Side-chain swaps in a nanobody designed against a DUF4351 domain-containing protein

Target, a DUF4351 domain-containing protein from Planktothrix agardhii: MTQGRAEGRAEGRAEGRAEGRAEGIEIGQINLIKRQLKRQLGELNQSIEDSLSQLSSEQLSALAEAIFDFSSVGDLSSWLETNCPS

Starting nanobody (residues numbered sequentially along the chain): QVQLAESGGGLVQPGGSLRLSCSASGGIDRFTSMGWYRQAPGKQRELVASIFLGLTSLTNYADSVKGRFTISRDNVEKRVYLEMNNLKPEDTAVYYCNAYRRGVNYWGQGTQVTVSS

In silico complex, binder last:
């Protein structure tokens, strides 16, 4: 009984650290992609910024591949509607 | 001059299956994404499924078709497919192949899918 409680508490702390690290990595990826998009396309409106913050890891990876094809914010918006519908 | 060609539509009973195919003149490699849209009479065209054609594996499905439809690509035949299983009368529509590159959407002529007893 004491062992089971200690293992449960240790697992909870390990899961908390793993979740925090993963969350931090995703936030970093989003911020880098936003900086690249702003440099390439100019200012992004809040609606687009909010959409970017909701993307999954796979969606962010696909966006990073596609970014070289964008010439305007309209290209970004169209791409998001096709590949990242919500 | 891009031309998309759909095939595989037809009449099927409820619960049946169809496989749609789409090809593009000059191949599909130039596009970043492809997909399927459908439009029933009197309704707006809606996205059914999409597939990102880059290295990352990314597909999307309308909620109404999840678990029943599968989009895929064949790099040898240069085609995109839509496998449609457990078809329902509400899936009846004209299905359009779509391709996307640099803000431009390309469309096929459409293929009719009819699900009826």
């Amino acid at each position: 009984m004491t062992q089971g409680r200690a293992e449960g508490r240790a697992e909870g702390r390990a899961e908390g650290r793993a979740e925090g690290r993963a969350e931090g990595i995703e936030i970093g990826q989003i911020n880098l992609i936003k900086r690249q998009l702003k440099r390439q396309l100019g200012e992004l409106n809040q609606s687009i910024e909010d959409s970017l913050s909701q993307l999954s890891s796979e969606q962010l990876s696909a966006l990073a591949e596609a970014i070289f094809d964008f010439s305007s914010v309209g290209d970004l918006s169209s791409w998001l509607e096709t590949n990242c519908p919500s | 001059q891009v031309q998309l060609a759909e095939s595989g539509g037809g009449l099927v009973q409820p619960g049946g299956s169809l496989r749609l195919s789409c090809s593009a003149s000059g191949g599909i490699d130039r596009f970043t994404s492809m997909g399927w849209y459908r439009q029933a009479p009197g309704k707006q065209r809606e996205l059914v499924a999409s597939i990102f054609l880059g290295l990352t594996s990314l597909t999307n499905y309308a909620d109404s078709v999840k678990g029943r439809f599968t989009i895929s690509r064949d790099n040898v035949e240069k085609r995109v497919y839509l496998e449609m299983n457990n078809l329902k009368p509400e899936d009846t529509a004209v299905y359009y192949c779509n391709a996307y590159r640099r803000g431009v959407n390309y469309w096929g002529q459409g293929t009719q899918v009819t699900v009826s007893s």

Nothing was measured in the lab: every structure was computed, and every effect was judged from a model's prediction of the interface.

Round 1. Leu55Pro, in the nanobody's CDR2 loop, scored below the starting design and was dropped. Proline restricts the backbone, but neither sequence could be placed on the target with confidence, so there were no reliable contacts to explain the difference.

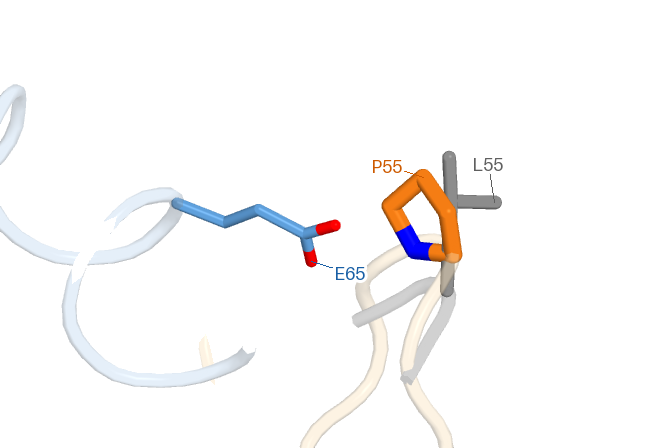
Leu55Pro is shown near target Glu65, with the old side chain in gray, the new one in orange and the target in blue. Each close-up shows one of several predicted models, with close polar atoms joined by dashes; the text goes by what most predictions agree on, which may be fewer bonds.

Round 2. With Phe52Leu, also in CDR2, predicted binding was weaker than for the starting design, which was retained. The swap traded an aromatic ring for a smaller aliphatic group. Both placements were again uncertain, leaving the cause unknown.

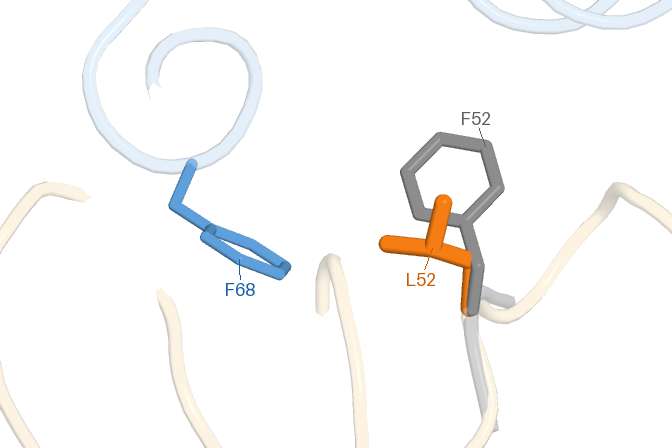
Phe52Leu is shown near target Phe68, with the old binder laid onto the new pose.

Round 3. Ser33Asn in CDR1 and Leu53Met in CDR2 together raised predicted affinity greatly, and this variant became the best design so far. The nanobody now had a well-defined position on the target. Asn33 rested against target Thr82 and hydrogen-bonded to target Asn83, whereas Met53 made no consistent contact. An amide reaches farther than a serine hydroxyl and suits these polar neighbors, but neither swap was tested alone, so the gain could be credited only to the pair.

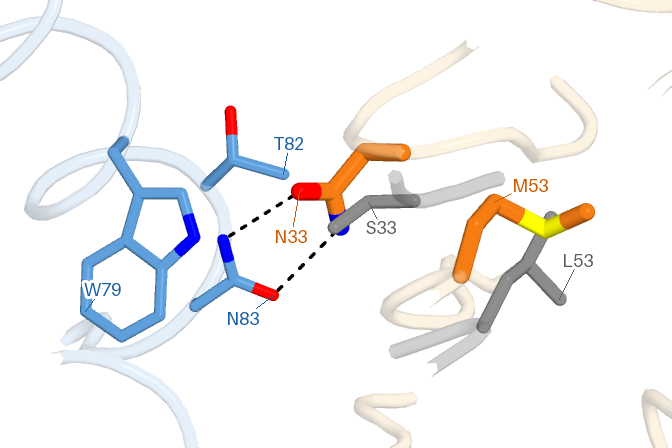
Ser33Asn and Leu53Met are shown with target Trp79, Thr82 and Asn83.

Round 4. Thr56Phe in CDR2 combined with Arg102Lys in CDR3 scored far below the best design so far and was discarded. Thr56 had lain against target Ser61 and Ala62 and hydrogen-bonded to target Glu65 through both backbone and side chain. Arg102 had hydrogen-bonded to the backbone of target Asp69. The variant had no reliable placement. Phenylalanine adds bulk and lacks the hydroxyl, while lysine keeps the charge but not the guanidinium geometry, so either could have contributed.

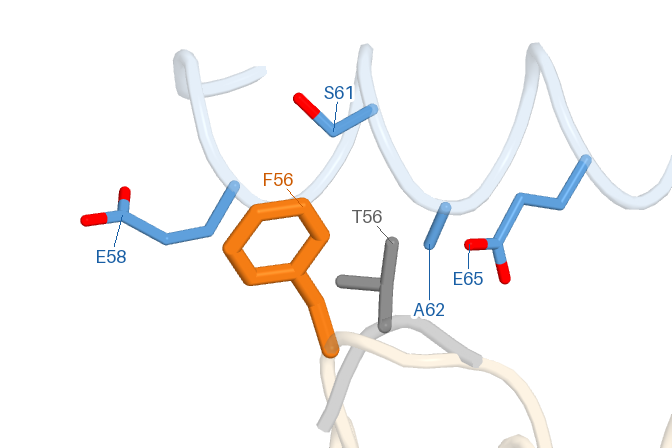
Thr56Phe is shown with target Glu58, Ser61, Ala62 and Glu65.

Round 5. Phe52Ser was predicted to weaken binding and was not kept. The Phe52 ring had covered target Ala62, Glu65, Ala66 and Trp79, a helical surface with considerable nonpolar character. Serine only grazed target Ala62 and Asn83. Elsewhere, binder Thr32 exchanged its hydrogen bond to target Asp69 for simple packing, and binder Leu58 and Asn60 gained contacts with target Glu58 and the Thr82 backbone, respectively. These gains apparently did not make up for the missing ring.

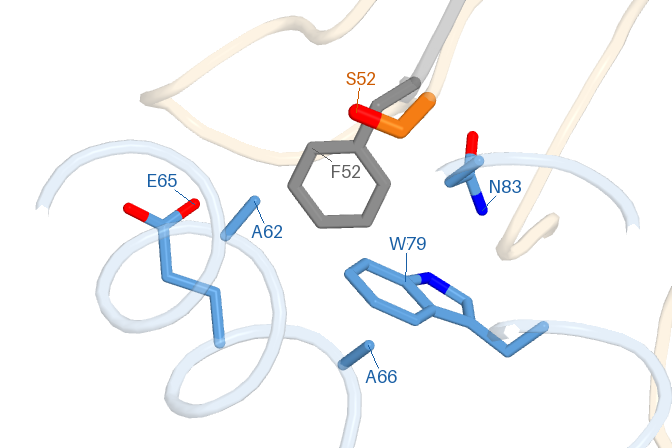
Phe52Ser is shown with target Ala62, Glu65, Ala66, Trp79 and Asn83.

Round 6. For Phe52Ile, predicted affinity was much lower than for the best design so far, and phenylalanine stayed. The ring's packing gave way to an uncertain placement of the whole nanobody. Since isoleucine fared worse than serine, hydrophobicity alone was evidently insufficient. The site may need a flat aromatic side chain, and branching close to the backbone may have carried an additional cost.

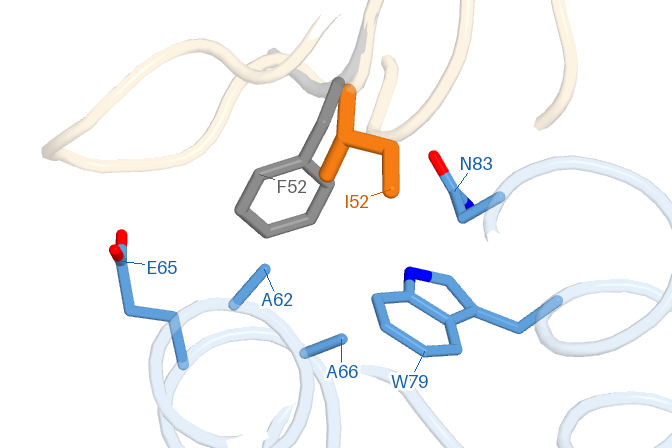
Phe52Ile is shown with target Ala62, Glu65, Ala66, Trp79 and Asn83, the variant laid onto the earlier design's pose.

Round 7. Leu55Pro, now made alongside Asn33 and Met53, was predicted to be beneficial and was carried forward. Leu55 had packed against target Glu65 and formed a backbone hydrogen bond to it. Proline, which has no backbone NH to donate, kept only the packing, so the contacts did not explain the gain. It may have stiffened CDR2 in a shape that fitted the target helix. The opposite result in round 1, where the nanobody had no settled position, suggested that its value depended on the surrounding sequence.

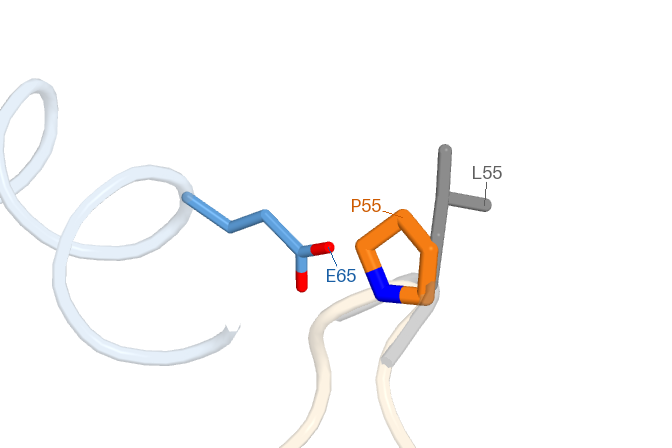
Leu55Pro is shown beside target Glu65.

Round 8. Phe31Leu in CDR1 was predicted to be strongly deleterious and was rejected. Phe31 had made no lasting contact with the target, whereas Leu31 packed against target Asp69, Phe70 and Asp75. Binder Arg30 also gained a salt bridge to Asp69, and binder Phe52 reached target Asn83. However, binder Thr32 lost its hydrogen bond to Asp69, and Phe52 left target Ala62 and Glu65. Phe31 may therefore have supported the loop arrangement from within, and the new contacts seemed to come at the expense of more useful ones.

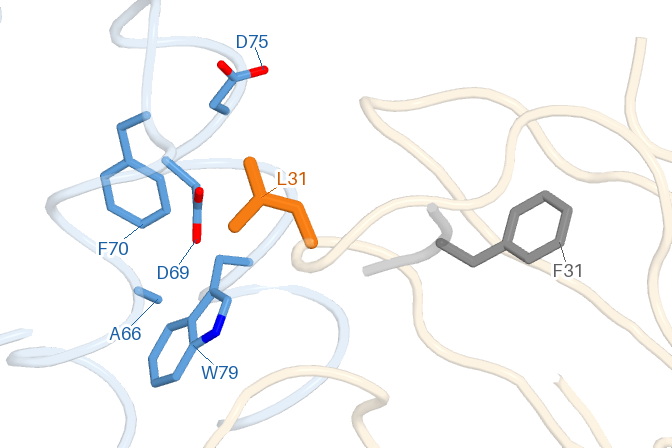
Phe31Leu is shown with target Ala66, Asp69, Phe70, Asp75 and Trp79, the old binder laid onto the new pose.

Round 9. Arg102Ser scored below the best design so far, so arginine was retained. Arg102 had packed against target Asp69 and hydrogen-bonded to the backbones of target Phe68 and Asp69. Serine made only marginal contact with target Asp69 and Asp75. It was probably too short to reach the backbone carbonyls, and it removed a positive charge from beside an acidic surface.

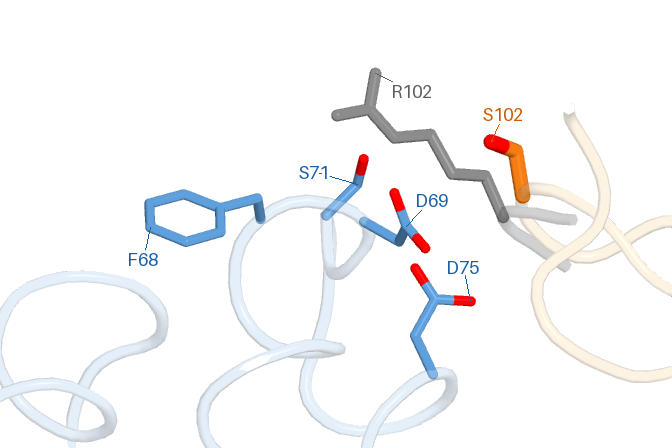
Arg102Ser is shown with target Phe68, Asp69, Ser71 and Asp75.

Round 10. Thr32Ile in CDR1 and Thr56Gly in CDR2 together made predicted binding much weaker, and neither was kept. Thr32 had hydrogen-bonded to target Asp69, while Thr56 had touched target Ala62 and hydrogen-bonded to target Glu65. The variant could not be positioned reliably. Each swap removed a hydroxyl that served a target carboxylate, and glycine may also have loosened CDR2, but this round could not separate the effects.

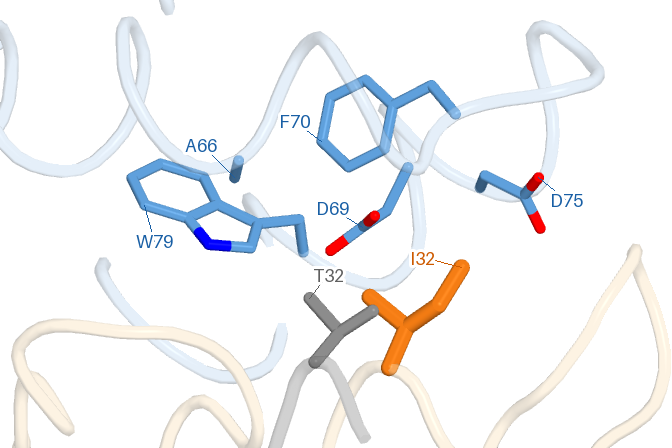
Thr32Ile is shown with target Ala66, Asp69, Phe70, Asp75 and Trp79.

Round 11. Thr32Ile alone lowered predicted affinity and was also dropped. Isoleucine packed against target Asp69 and Phe70 but could not reproduce threonine's hydrogen bond to Asp69, suggesting that a polar partner suited this carboxylate better. Binder Asn60 gained a hydrogen bond to the backbone of target Thr82, while binder Arg102 lost its bond to that of target Phe68. The decline was milder than in round 10, implying that Thr56Gly had added to the damage there.

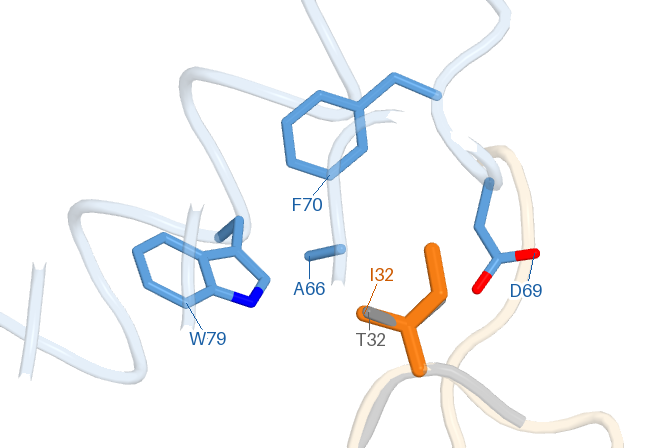
Thr32Ile is shown with target Ala66, Asp69, Phe70 and Trp79.

Round 12. Ser50His in CDR2 with Tyr100Gln in CDR3 was predicted to weaken binding severely, leaving the best design so far unchanged. Ser50 had only brushed target Thr82, while Tyr100 had hydrogen-bonded to target Asp75 and lain against target Ser78. No dependable arrangement of the complex remained. Histidine may have crowded the interface and glutamine may have failed to replace the phenol ring, but their shares were unresolved.

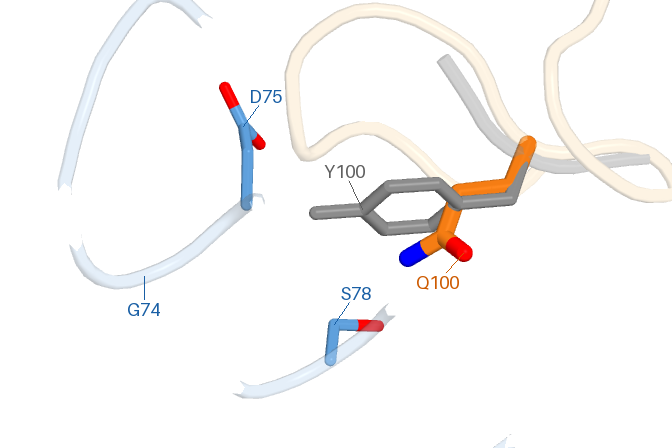
Tyr100Gln is shown with target Gly74, Asp75 and Ser78, the variant laid onto the earlier design's pose.

Round 13. The pair Pro55Ser in CDR2 and Arg101Pro in CDR3 scored far below the best design so far and was discarded. Ser55 replaced proline's packing on target Glu65 with backbone and side-chain hydrogen bonds, and binder Thr56 gained contact with target Ser61. Pro101, however, had no steady contact in place of arginine's salt bridge to target Asp69. Binder Leu58 also lost target Trp79, and binder Arg102 lost its bond to the target Phe68 backbone. The missing salt bridge was a plausible cause, but both loops had also changed in flexibility, and neither swap was isolated.

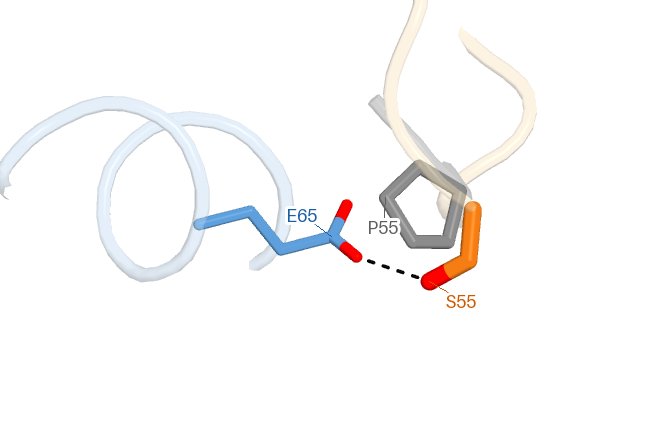
Pro55Ser is shown beside target Glu65.

Round 14. With Tyr100Gln alone, predicted affinity was far lower, so tyrosine stayed. Glutamine hydrogen-bonded to target Thr82 instead of engaging target Asp75 and Ser78. Binder Thr32 merely packed against target Asp69 without its hydrogen bond, binder Leu58 left target Trp79, and binder Arg102 lost its bond to the target Phe68 backbone, although binder Thr56 gained target Ser61. These scattered changes suggested that tyrosine's rigid ring and distal hydroxyl helped to orient the whole nanobody. This swap was enough to produce a large loss without the Ser50His of round 12.

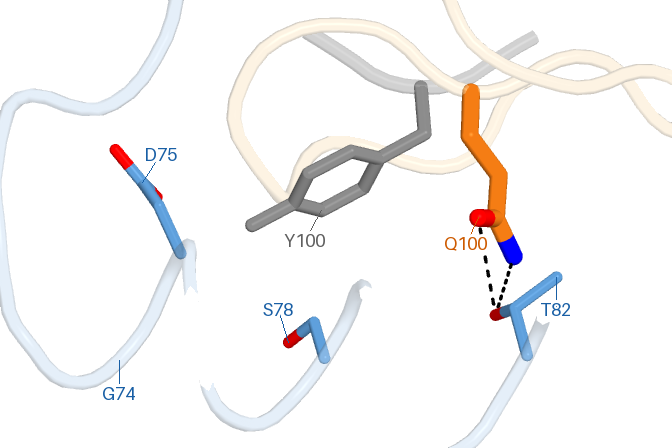
Tyr100Gln is shown with target Gly74, Asp75, Ser78 and Thr82.

Round 15. Ser50Arg was predicted to be highly deleterious and was not adopted. Serine's light contact with target Thr82 was replaced by an uncertain placement of the nanobody. Although the target surface was acidic, there may have been no room here for a long, charged side chain. The histidine variant of round 12 was consistent with a size limit but could not confirm one.

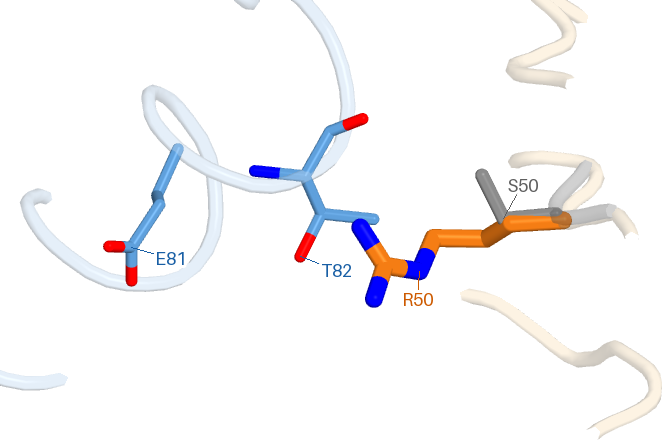
Ser50Arg is shown with target Glu81 and Thr82, the variant laid onto the earlier design's pose.

Round 16. Gly103Glu in CDR3 was predicted to strengthen binding and was kept. Glu103 preserved glycine's backbone hydrogen bond to target Asp75 and added a side-chain hydrogen bond to Ser72, in a target loop. It also brought a negative charge close to Asp75, and binder Arg102 lost its bond to the target Phe68 backbone. The new hydrogen bond, perhaps aided by a less flexible backbone, apparently outweighed both costs.

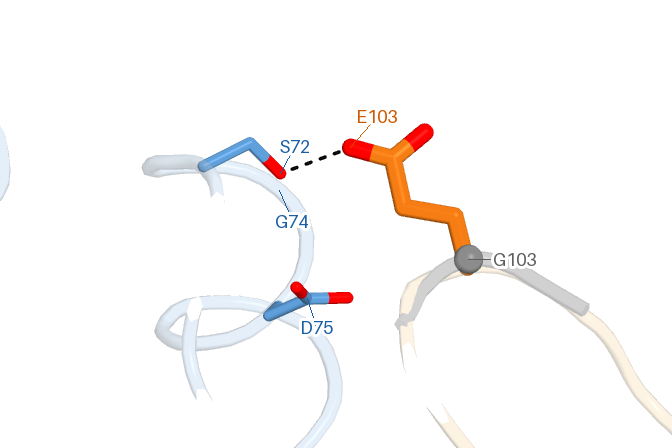
Gly103Glu is shown with target Ser72, Gly74 and Asp75.

The best design overall carried Ser33Asn, Leu53Met, Leu55Pro and Gly103Glu. It scored far above the starting design and had a confidently predicted interface.

Final nanobody: QVQLAESGGGLVQPGGSLRLSCSASGGIDRFTNMGWYRQAPGKQRELVASIFMGPTSLTNYADSVKGRFTISRDNVEKRVYLEMNNLKPEDTAVYYCNAYRREVNYWGQGTQVTVSS

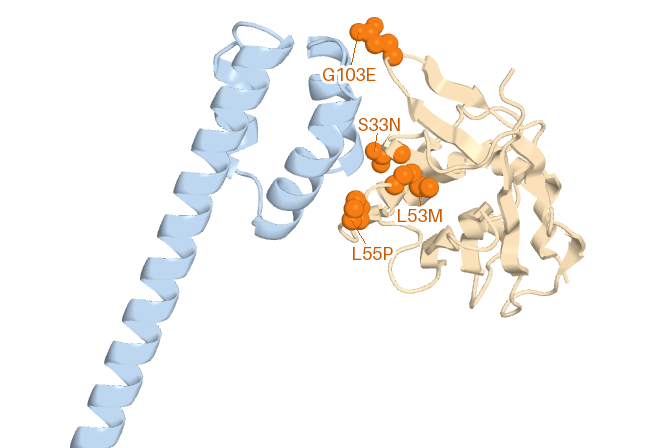
The whole final complex is shown with the target in pale blue, the binder in pale orange and the side chains that differ from the start as orange spheres.

The predictions favored a binder that covered the target's nonpolar helical patch and supplied polar partners to the surrounding acidic residues. The patch around target Ala62, Ala66 and Trp79 was best served by aromatic Phe52, with Leu58 packing alongside. Target Glu65 was met by the hydroxyl of Thr56 and the ring of Pro55. Target Asp69 was engaged by the hydroxyl of Thr32, a salt bridge from Arg101 and a hydrogen bond from Arg102 to its backbone. Target Asp75 and Ser78 favored the ring and hydroxyl of Tyr100, and target Ser72 offered a hydrogen bond to Glu103. Near target Thr82 and Asn83, the amides of Asn33 and framework Asn60 supplied further hydrogen bonds. Support was firmest for binder positions 32, 52, 55, 100, 102 and 103, which were swapped singly. Positions 33, 56 and 101 changed only in pairs, and 58 and 60 were never varied.

The predictions disfavored replacing the aromatic rings at binder positions 31, 52 and 100, even though Phe31 had no steady target contact. They also argued against removing the hydroxyls that faced target carboxylates, shortening Arg102 to serine, or placing a bulky residue such as arginine at position 50. New contacts were a poor guide to predicted affinity when they displaced the established ones around target Ala62, Asp69 and Trp79.